# Mutating a nanobody against a bacterial DUF4391 protein

The target is a bacterial DUF4391 domain-containing protein: MYGLPISTERKRQLPKKAIYAKFDLTTAQREGFDADVARIDIVAVVSSATIPALSEGVEVKEFYVLDVHMKRRKYDAKNILLLTRLIAQNMVFALRYEDQVQFAIFHTRLFTTAWQTAEQATLPLSGLNLDAVWENIVKAIGHIEVTDGQTLTEQIADNDQRAKLLAQIATLERKMANEKQPRRKREYFEQIKKLKEQI

The starting nanobody, numbered sequentially along its chain: EVQLVESGGGVVQPGRSLRLSCAASGFALMLHVMHWVRQAPGKGLEWIGWIKLLGSTGYNPSLKSLVTISRDDSTNTLYLQMNSLRAEDTAIYYCARQAGPSFSRPLDYWGKGTLVTVSS

Co-folded model of the target and the binder:
Amino acid sequence: MYGLPISTERKRQLPKKAIYAKFDLTTAQREGFDADVARIDIVAVVSSATIPALSEGVEVKEFYVLDVHMKRRKYDAKNILLLTRLIAQNMVFALRYEDQVQFAIFHTRLFTTAWQTAEQATLPLSGLNLDAVWENIVKAIGHIEVTDGQTLTEQIADNDQRAKLLAQIATLERKMANEKQPRRKREYFEQIKKLKEQI
Amino acid sequence: EVQLVESGGGVVQPGRSLRLSCAASGFALMLHVMHWVRQAPGKGLEWIGWIKLLGSTGYNPSLKSLVTISRDDSTNTLYLQMNSLRAEDTAIYYCARQAGPSFSRPLDYWGKGTLVTVSS
């Protein structure tokens, strides 16, 4: 399943009641979650016990693959983020809708793949230990390239800051293009120039 | 709010068995790594073991043959079974929740503890 060794396979439902029965969720949070999520199954455990050739990491000793059976294709990401908050495990989500799969993973924020057929959906198990395997999965799902001298977390933070600056620049460029007053148009230009220096 | 309440401590004779309980509220036990830790009089904290999402357990090697950690998901209760108790097992026993999936992260919530005294 997902290109994982059969030794990792599990078949265990995680009941939705177990997720929120003992937790202070609002009615809206429960109803929103129930509107998106039909069923959750633990389908794999990746560890040195299930793959003996794969050593434990310093931070990652194991991770779980969860099938999340979705009631609709267009879901609220807050409901997947809720799972990451309520389940204190390293998890790769396989979001399933009909014959389609989207992988999701949380590492500082939620990353997702495009929807793909279940037959094509595979997870890479590359790396010498579980820290490396986990990092490579995050990179694969998030389409992240880590530059020399940076950690994955540092690269994500830099990418996010750059995206924020680019969005600010794009907003100012639209305002400048629509501005008729020469003085105000010049002000936007100088703001854009200043922000571009920070990229 | 997260609370952990241990119970089942008391005075017990050497060689006997004892089961401690930890009642959890404000979260589902099964969704976190849970720990038992003890502190003997005048000593530091000694880690006993953990239990994970699918019920797998790990133990302090020096205690492995003497203790068993289990969990009842329907009552949201964690257990520590202790066998063949010795005077050196006299301690305050705590249950604690791991802050996240990494074992390098701190234990973020602790119970008040339950005292076990092994004495004739």
């Amino acid at each position: 399943m997902y290109g994982l060794p059969i030794s990792t396979e599990r078949k265990r439902q995680l009941p939705k009641k177990a997720i929120y029965a003992k937790f202070d969720l609002t009615t809206a949070q429960r109803e929103g979650f129930d509107a998106d999520v039909a069923r959750i199954d633990i389908v794999a455990v990746v560890s040195s016990a299930t793959i003996p050739a794969l050593s434990e990491g310093v931070e990652v000793k194991e991770f779980y693959v969860l099938d999340v059976h979705m009631k609709r294709r267009k879901y609220d990401a807050k409901n997947i983020l809720l799972l990451t908050r309520l389940i204190a495990q390293n998890m790769v989500f396989a979001l399933r809708y009909e014959d389609q799969v989207q992988f999701a993973i949380f590492h500082t924020r939620l990353f997702t793949t495009a929807w793909q057929t279940a037959e094509q959906a595979t997870l890479p198990l590359s790396g010498l230990n579980l820290d490396a395997v986990w990092e490579n999965i995050v990179k694969a799902i998030g389409h992240i390239e880590v530059t020399d001298g940076q950690t994955l977390t540092e690269q994500i933070a830099d990418n996010d800051q750059r995206a924020k600056l680019l969005a600010q620049i794009a907003t100012l460029e639209r305002k400048m293009a629509n501005e008729k007053q020469p003085r105000r148009k010049r002000e936007y230009f100088e703001q854009i120039k200043k922000l571009k220096e920070q990229i | 709010e997260v609370q952990l309440v241990e119970s089942g401590g008391g005075v017990v004779q050497p060689g006997r068995s004892l089961r401690l309980s930890c009642a959890a509220s404000g979260f589902a036990l099964m969704l976190h790594v849970m720990h038992w830790v003890r502190q003997a009089p005048g000593k530091g904290l000694e880690w006993i073991g953990w239990i994970k999402l699918l019920g797998s357990t790990g133990y302090n090697p020096s205690l492995k043959s003497l203790v068993t950690i289990s969990r009842d998901d329907s009552t949201n209760t964690l257990y520590l079974q202790m066998n063949s108790l010795r005077a050196e097992d006299t301690a305050i026993y705590y249950c604690a929740r791991q802050a996240g999936p990494s074992f390098s992260r701190p234990l973020d919530y602790w119970g008040k503890g339950t005292l076990v005294t092994v004495s004739s």

Every structure and binding effect here is computed, and none is measured.

## Round 1: L53Q and G100L

Binder L53, in CDR2, rests against target I42, Y64 and Q89, while G100, in CDR3, grazes target A88. What happens to binding with L53Q and G100L?

It likely drops sharply, and no reliable pose emerges. Lost hydrophobic contact or crowding at position 100 could be responsible. The starting design remains the incumbent, the best so far.

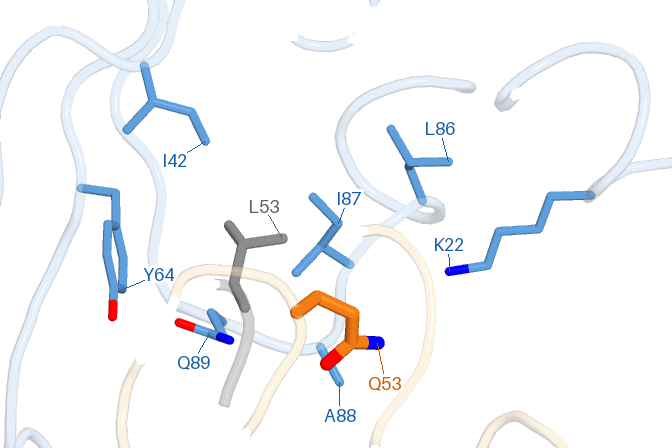
L53Q near target I42, Y64 and Q89, with the old side chain gray, the new one orange and target residues blue. These views use one predicted model apiece and draw its polar contacts as dashes; the description keeps to bonds found in a majority of the models.

## Round 2: M30F and K52S

Binder M30, in CDR1, just reaches target L14, and K52, in CDR2, forms a salt bridge with target E62. Are M30F and K52S favourable or unfavourable?

They are predicted to be strongly favourable, and both carry forward. F30 lies against target L14 and A18, while S52 hydrogen-bonds to target E62, Y64 and Q89. Binder W50 and S56 also engage E62. The ring may cover a hydrophobic patch while serine lets CDR2 settle closer, though neither earns sole credit.

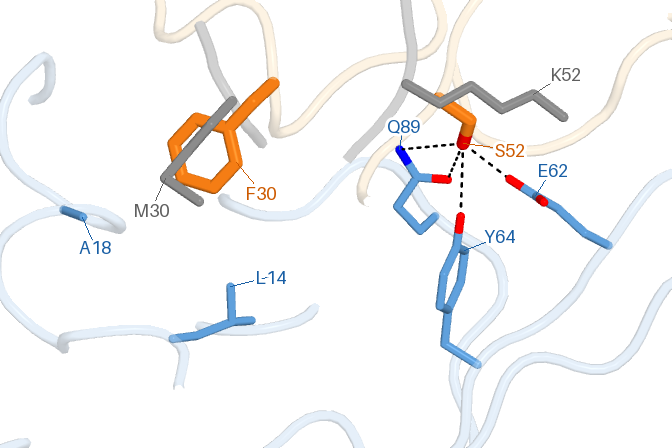
M30F and K52S with target L14, A18, E62, Y64 and Q89.

## Round 3: F27D

Binder F27, in CDR1, now only brushes target K22. Should F27D bind worse than the incumbent?

Yes, it is predicted to. D27 meets target F23, but binder L31 and L53 lose target I19 and I42, respectively. A carboxylate probably suits that aromatic neighbour poorly.

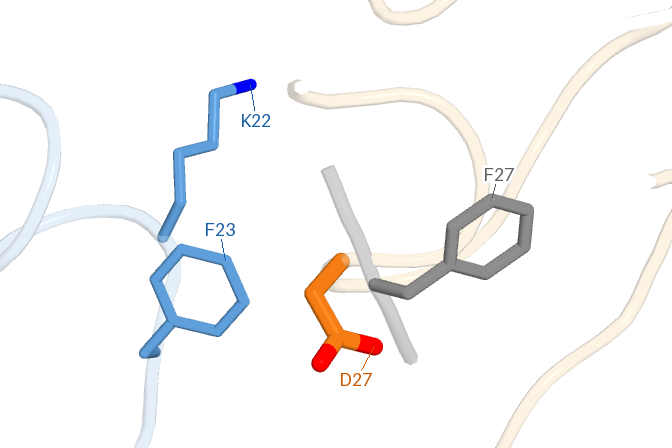
F27D beside target K22 and F23.

## Round 4: L31N and L53K

Binder L31, in CDR1, touches target I19 and I87 and makes backbone hydrogen bonds to A88 and Q89. Binder L53 contacts target I42, Y64 and Q89. Following L31N and L53K, how does binding compare with the incumbent's?

It is modelled as far worse, with no dependable pose. Burying polar groups, particularly a charge, against hydrophobic residues is a plausible cost.

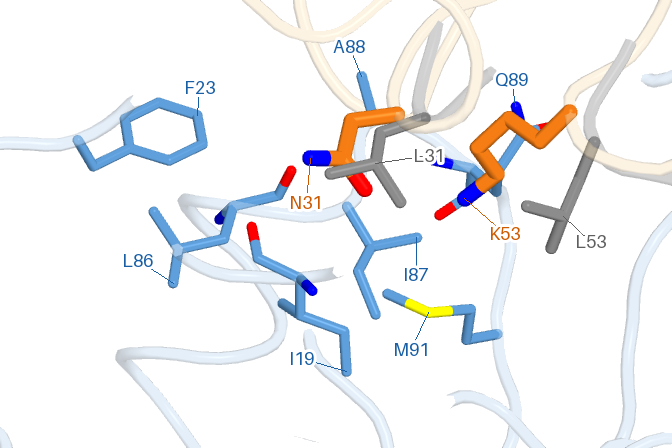
L31N and L53K laid onto the earlier pose, with target I19, I87 and Q89.

## Round 5: G100W

Binder G100 makes only glancing contact with target A88. What consequence does G100W have?

Predicted binding becomes much weaker. W100 touches target T84, A88 and Q89 and hydrogen-bonds to T84's backbone, yet binder P101 loses A88 and S52 loses Q89. The large ring seems to gain contacts by displacing better ones.

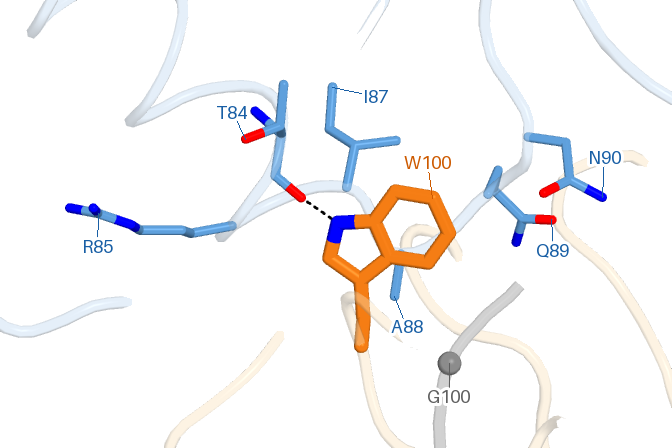
G100W with target T84, A88 and Q89.

## Round 6: P101H and S102K

In CDR3, P101 sits against target A88, Q89 and N90, and S102 hydrogen-bonds to target E59. Should we expect P101H and S102K to improve the binder?

No, expect a steep decline. H101 bonds to N90 but leaves A88, and K102 touches E59 without a salt bridge. Proline's rigidity or serine's short hydrogen-bonding side chain may be missed.

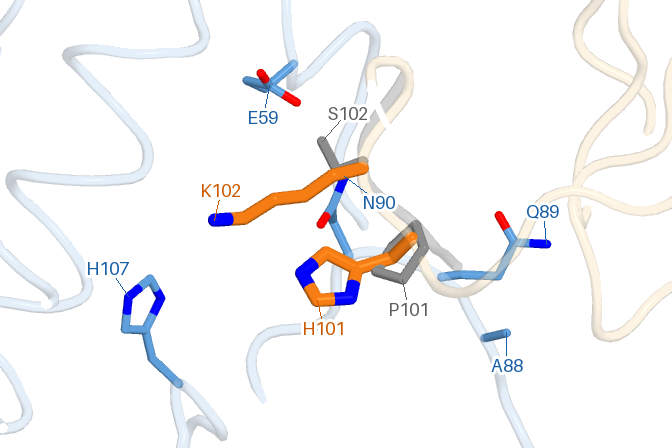
P101H and S102K with target E59, A88, Q89 and N90.

## Round 7: L54S and F103Q

In CDR2, L54 contacts target R12, I42 and Y64. In CDR3, F103 touches target E59 and K61 and pairs backbones with E59. What happens to binding with L54S and F103Q?

It likely falls a long way, and the binder cannot be placed reliably. Removing nonpolar surface from two loops at once may leave too little support.

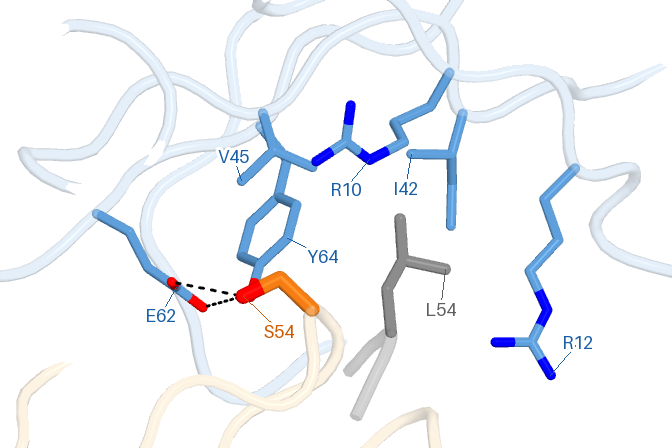
L54S with target R12, I42 and Y64.

## Round 8: S52M

Binder S52 hydrogen-bonds to target E62, Y64 and Q89. Is S52M favourable or unfavourable?

It is predicted to be favourable, and M52 joins the incumbent. Methionine gives up those bonds and leans against E62, which binder W50 no longer touches. The contacts do not explain the gain, though a flexible, neutral chain may fill the space better.

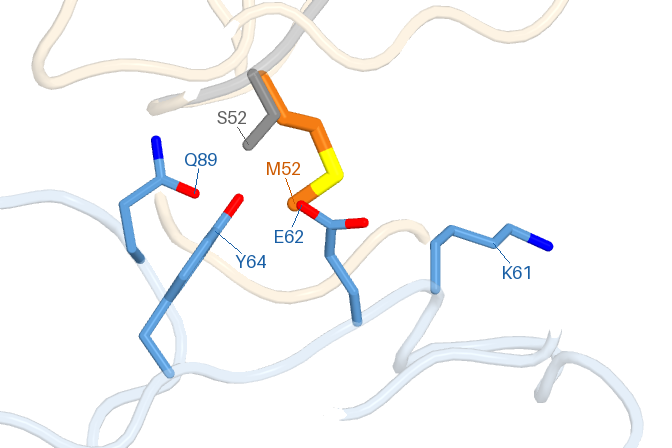
S52M with target K61, E62, Y64 and Q89.

## Round 9: L31F and P101W

Binder L31 nestles against target I19 and I87, and binder P101 against the target's A88–N90 loop. Should L31F with P101W bind worse than the incumbent?

Yes, far worse by prediction. F31 trades I19 for target L14 and F23, while W101 trades A88 for target V60. Either ring could be too bulky to preserve the fit.

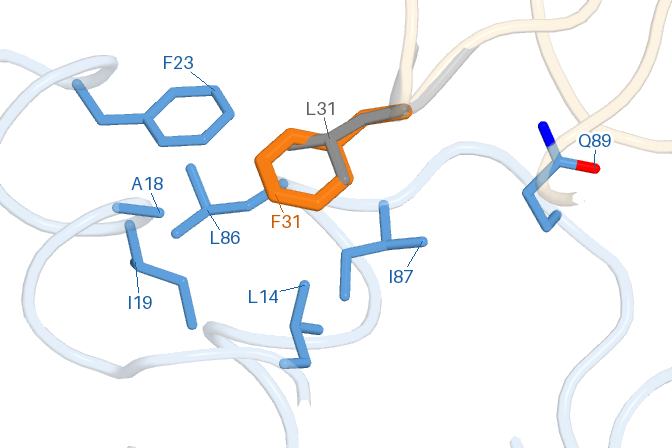
L31F with target L14, I19, F23 and I87.

## Round 10: L54T

Binder L54 spans target R12, I42 and Y64. Following L54T, how does binding compare?

It is predicted to be comparable, so the incumbent keeps leucine. T54 retains only Y64, but binder L53 adds a backbone hydrogen bond to that tyrosine, perhaps compensating.

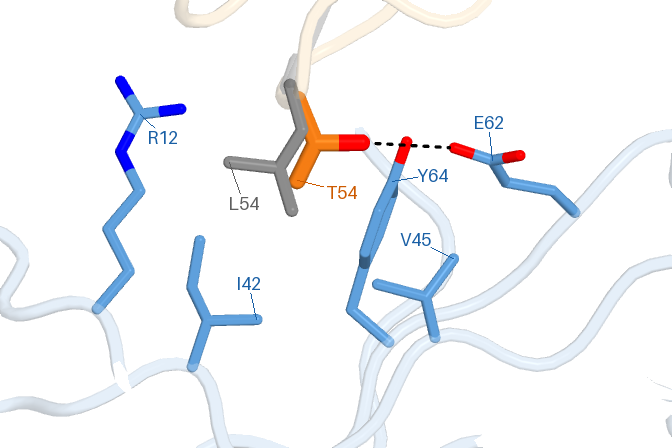
L54T with target R12, I42 and Y64.

## Round 11: M52Y

Binder M52 rests on target E62. What does M52Y do to binding?

Computed binding becomes much weaker. Y52 still touches E62, and the small contact changes elsewhere offer little explanation. A rigid ring may fit poorly where methionine can bend.

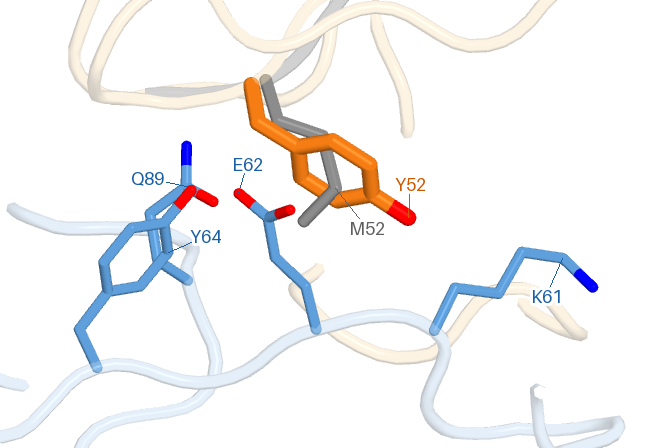
M52Y with target K61, E62, Y64 and Q89.

## Round 12: L31S

Binder L31 contacts target I19 and I87, with backbone bonds to A88 and Q89. Should L31S improve the binder?

No, expect no meaningful change, and the incumbent stays. S31 touches target F23 and I87 and keeps the A88 bond, while binder F30 takes over bonding to Q89. The backbone may matter more here than the leucine side chain.

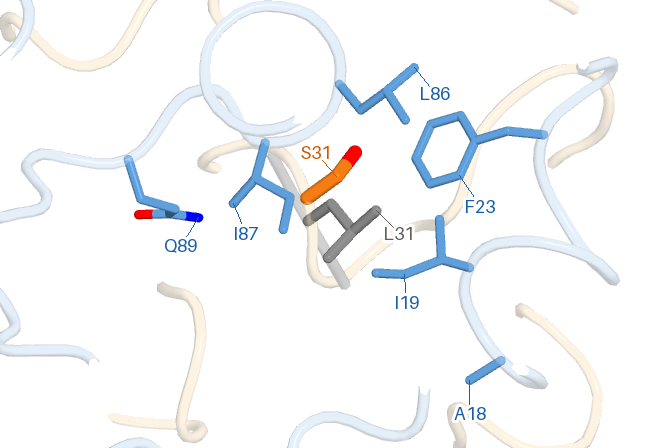
L31S with target I19, F23, I87 and Q89.

## Round 13: M52K

Binder M52 lies against the acidic target E62. What happens to binding when M52K restores the original lysine?

It likely goes down sharply. The salt bridge returns, but binder W50 loses target K61, and binder L31 loses target I19 and Q89. Pairing the charges may not repay the cost of stripping away their water and disturbing nearby contacts.

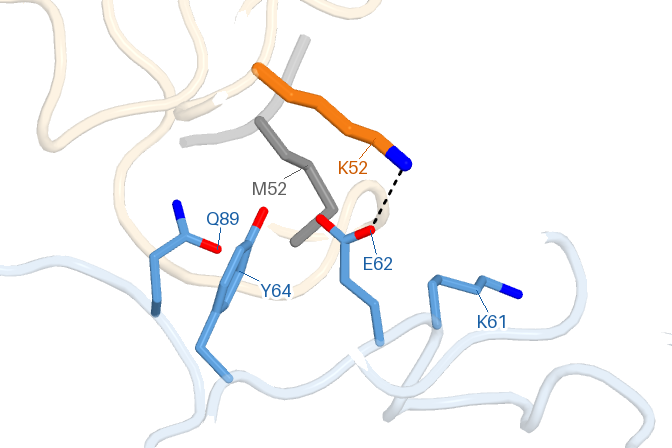
M52K with target K61, E62, Y64 and Q89.

## Round 14: L31Y and S104G

Binder L31 meets target I19 and I87, while S104, in CDR3, touches target E59. Are L31Y and S104G favourable or unfavourable?

The prediction is unfavourable. Y31 keeps the backbone bonds but swaps I19 for target F23. G104 has no lasting contact, and binder S102 loses its E59 bond, although binder R105 forms a salt bridge there. Extra bulk or a looser CDR3 could explain the decline.

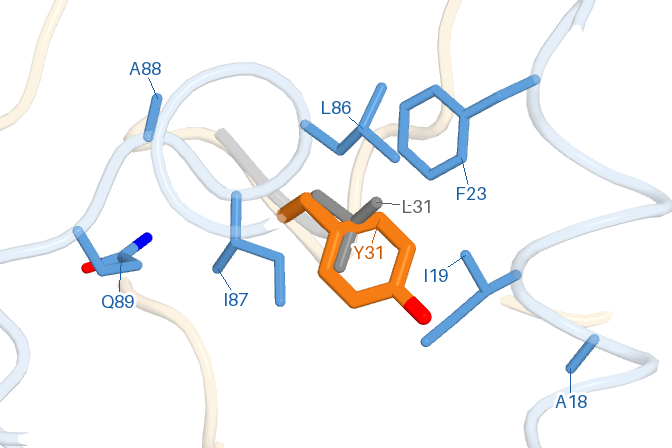
L31Y with target I19, F23, I87 and A88.

## Round 15: M52P and S102K

Binder M52 contacts target E62, and binder S102 hydrogen-bonds to target E59. Should M52P with S102K bind worse than the incumbent?

Yes, much weaker binding is expected. P52 still touches E62, but binder S56 loses its bond there. K102 reaches target E59, V60 and N90, bonding to N90. Proline may distort CDR2, though S102K also features in the round 6 decline.

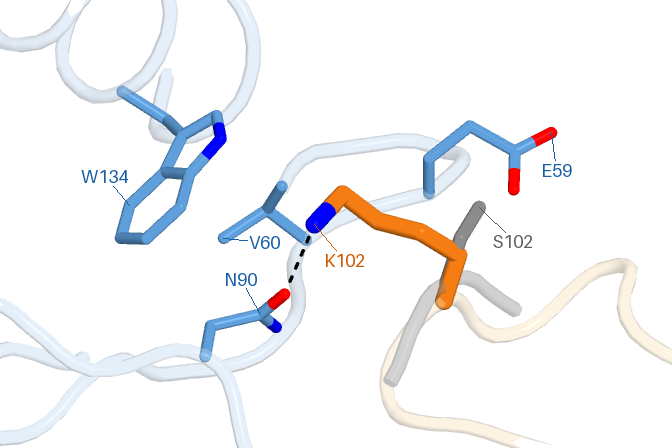
S102K with target E59, V60 and N90.

## Round 16: H32Y

Binder H32, in CDR1, sits against target A88. How does binding compare after H32Y?

It is modelled as about the same, so histidine stays. Y32 keeps the A88 contact, suggesting that either flat ring serves.

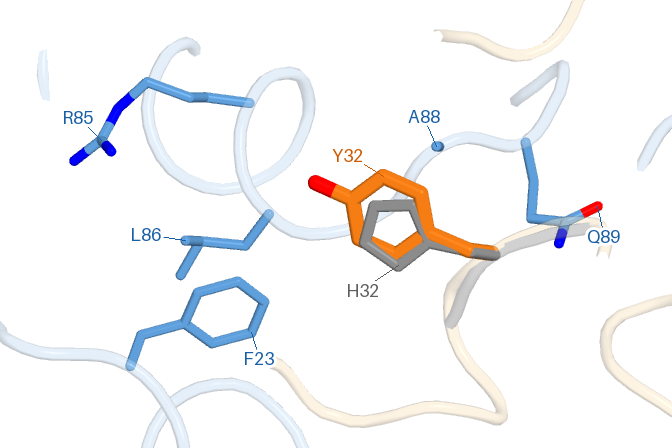
H32Y with target F23, A88 and Q89.

## Round 17: M52D and P101F

Binder M52 adjoins target E62, and binder P101 covers target A88, Q89 and N90. What consequence do M52D and P101F have?

Predicted binding becomes far weaker, with no convincing arrangement of the complex. Aspartate may repel E62, and phenylalanine may crowd the target loop.

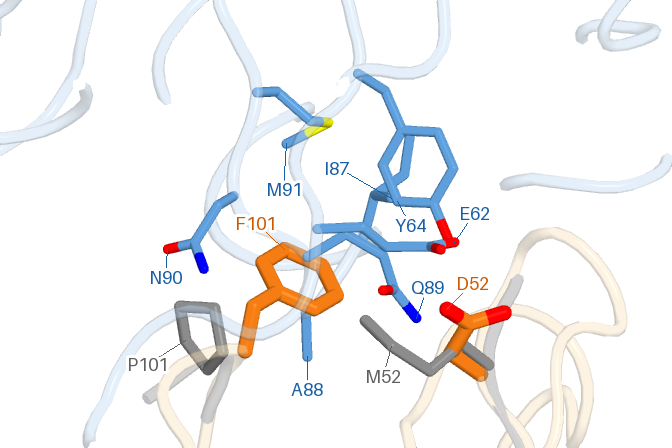
M52D and P101F laid onto the earlier pose, with target E62, A88, Q89 and N90.

## What this target wants from a binder

The best design comes from round 8, carries M30F and K52M, and is predicted to bind far better than the start: EVQLVESGGGVVQPGRSLRLSCAASGFALFLHVMHWVRQAPGKGLEWIGWIMLLGSTGYNPSLKSLVTISRDDSTNTLYLQMNSLRAEDTAIYYCARQAGPSFSRPLDYWGKGTLVTVSS

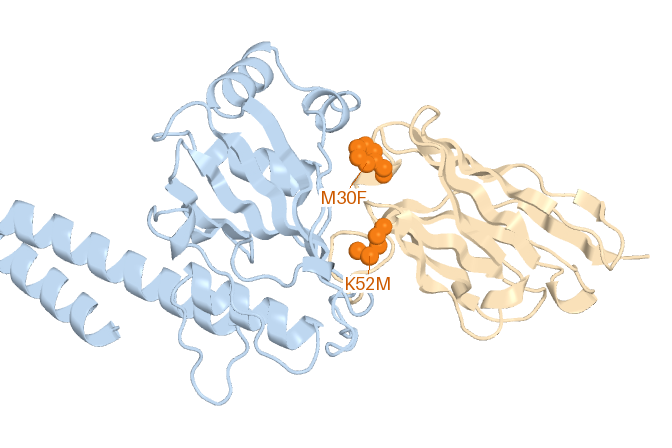
The final complex, with the target pale blue, the binder pale orange and changed side chains as orange spheres.

In CDR1, the predictions favour F30 against target L14 and A18, although its contribution is not isolated. Binder position 31 holds a backbone bond to target A88 and accepts leucine or serine, while position 32 accepts histidine or tyrosine.

In CDR2, they favour a flexible, uncharged residue at 52 beside target E62: methionine surpasses serine and far surpasses lysine or tyrosine. Hydrophobic L53 appears worth keeping against target I42 and Y64, whereas position 54 tolerates threonine.

In CDR3, they favour compact G100 and P101 by the target's A88–N90 loop, with S102, F103 and S104 along target E59. Evidence for binder positions 53 and 101–104 comes only from paired mutations.

Overall, the predictions argue against bulky rings at binder 100 and 101, and against charges at 27, 52, 53 and 102, even where an opposite charge lies nearby.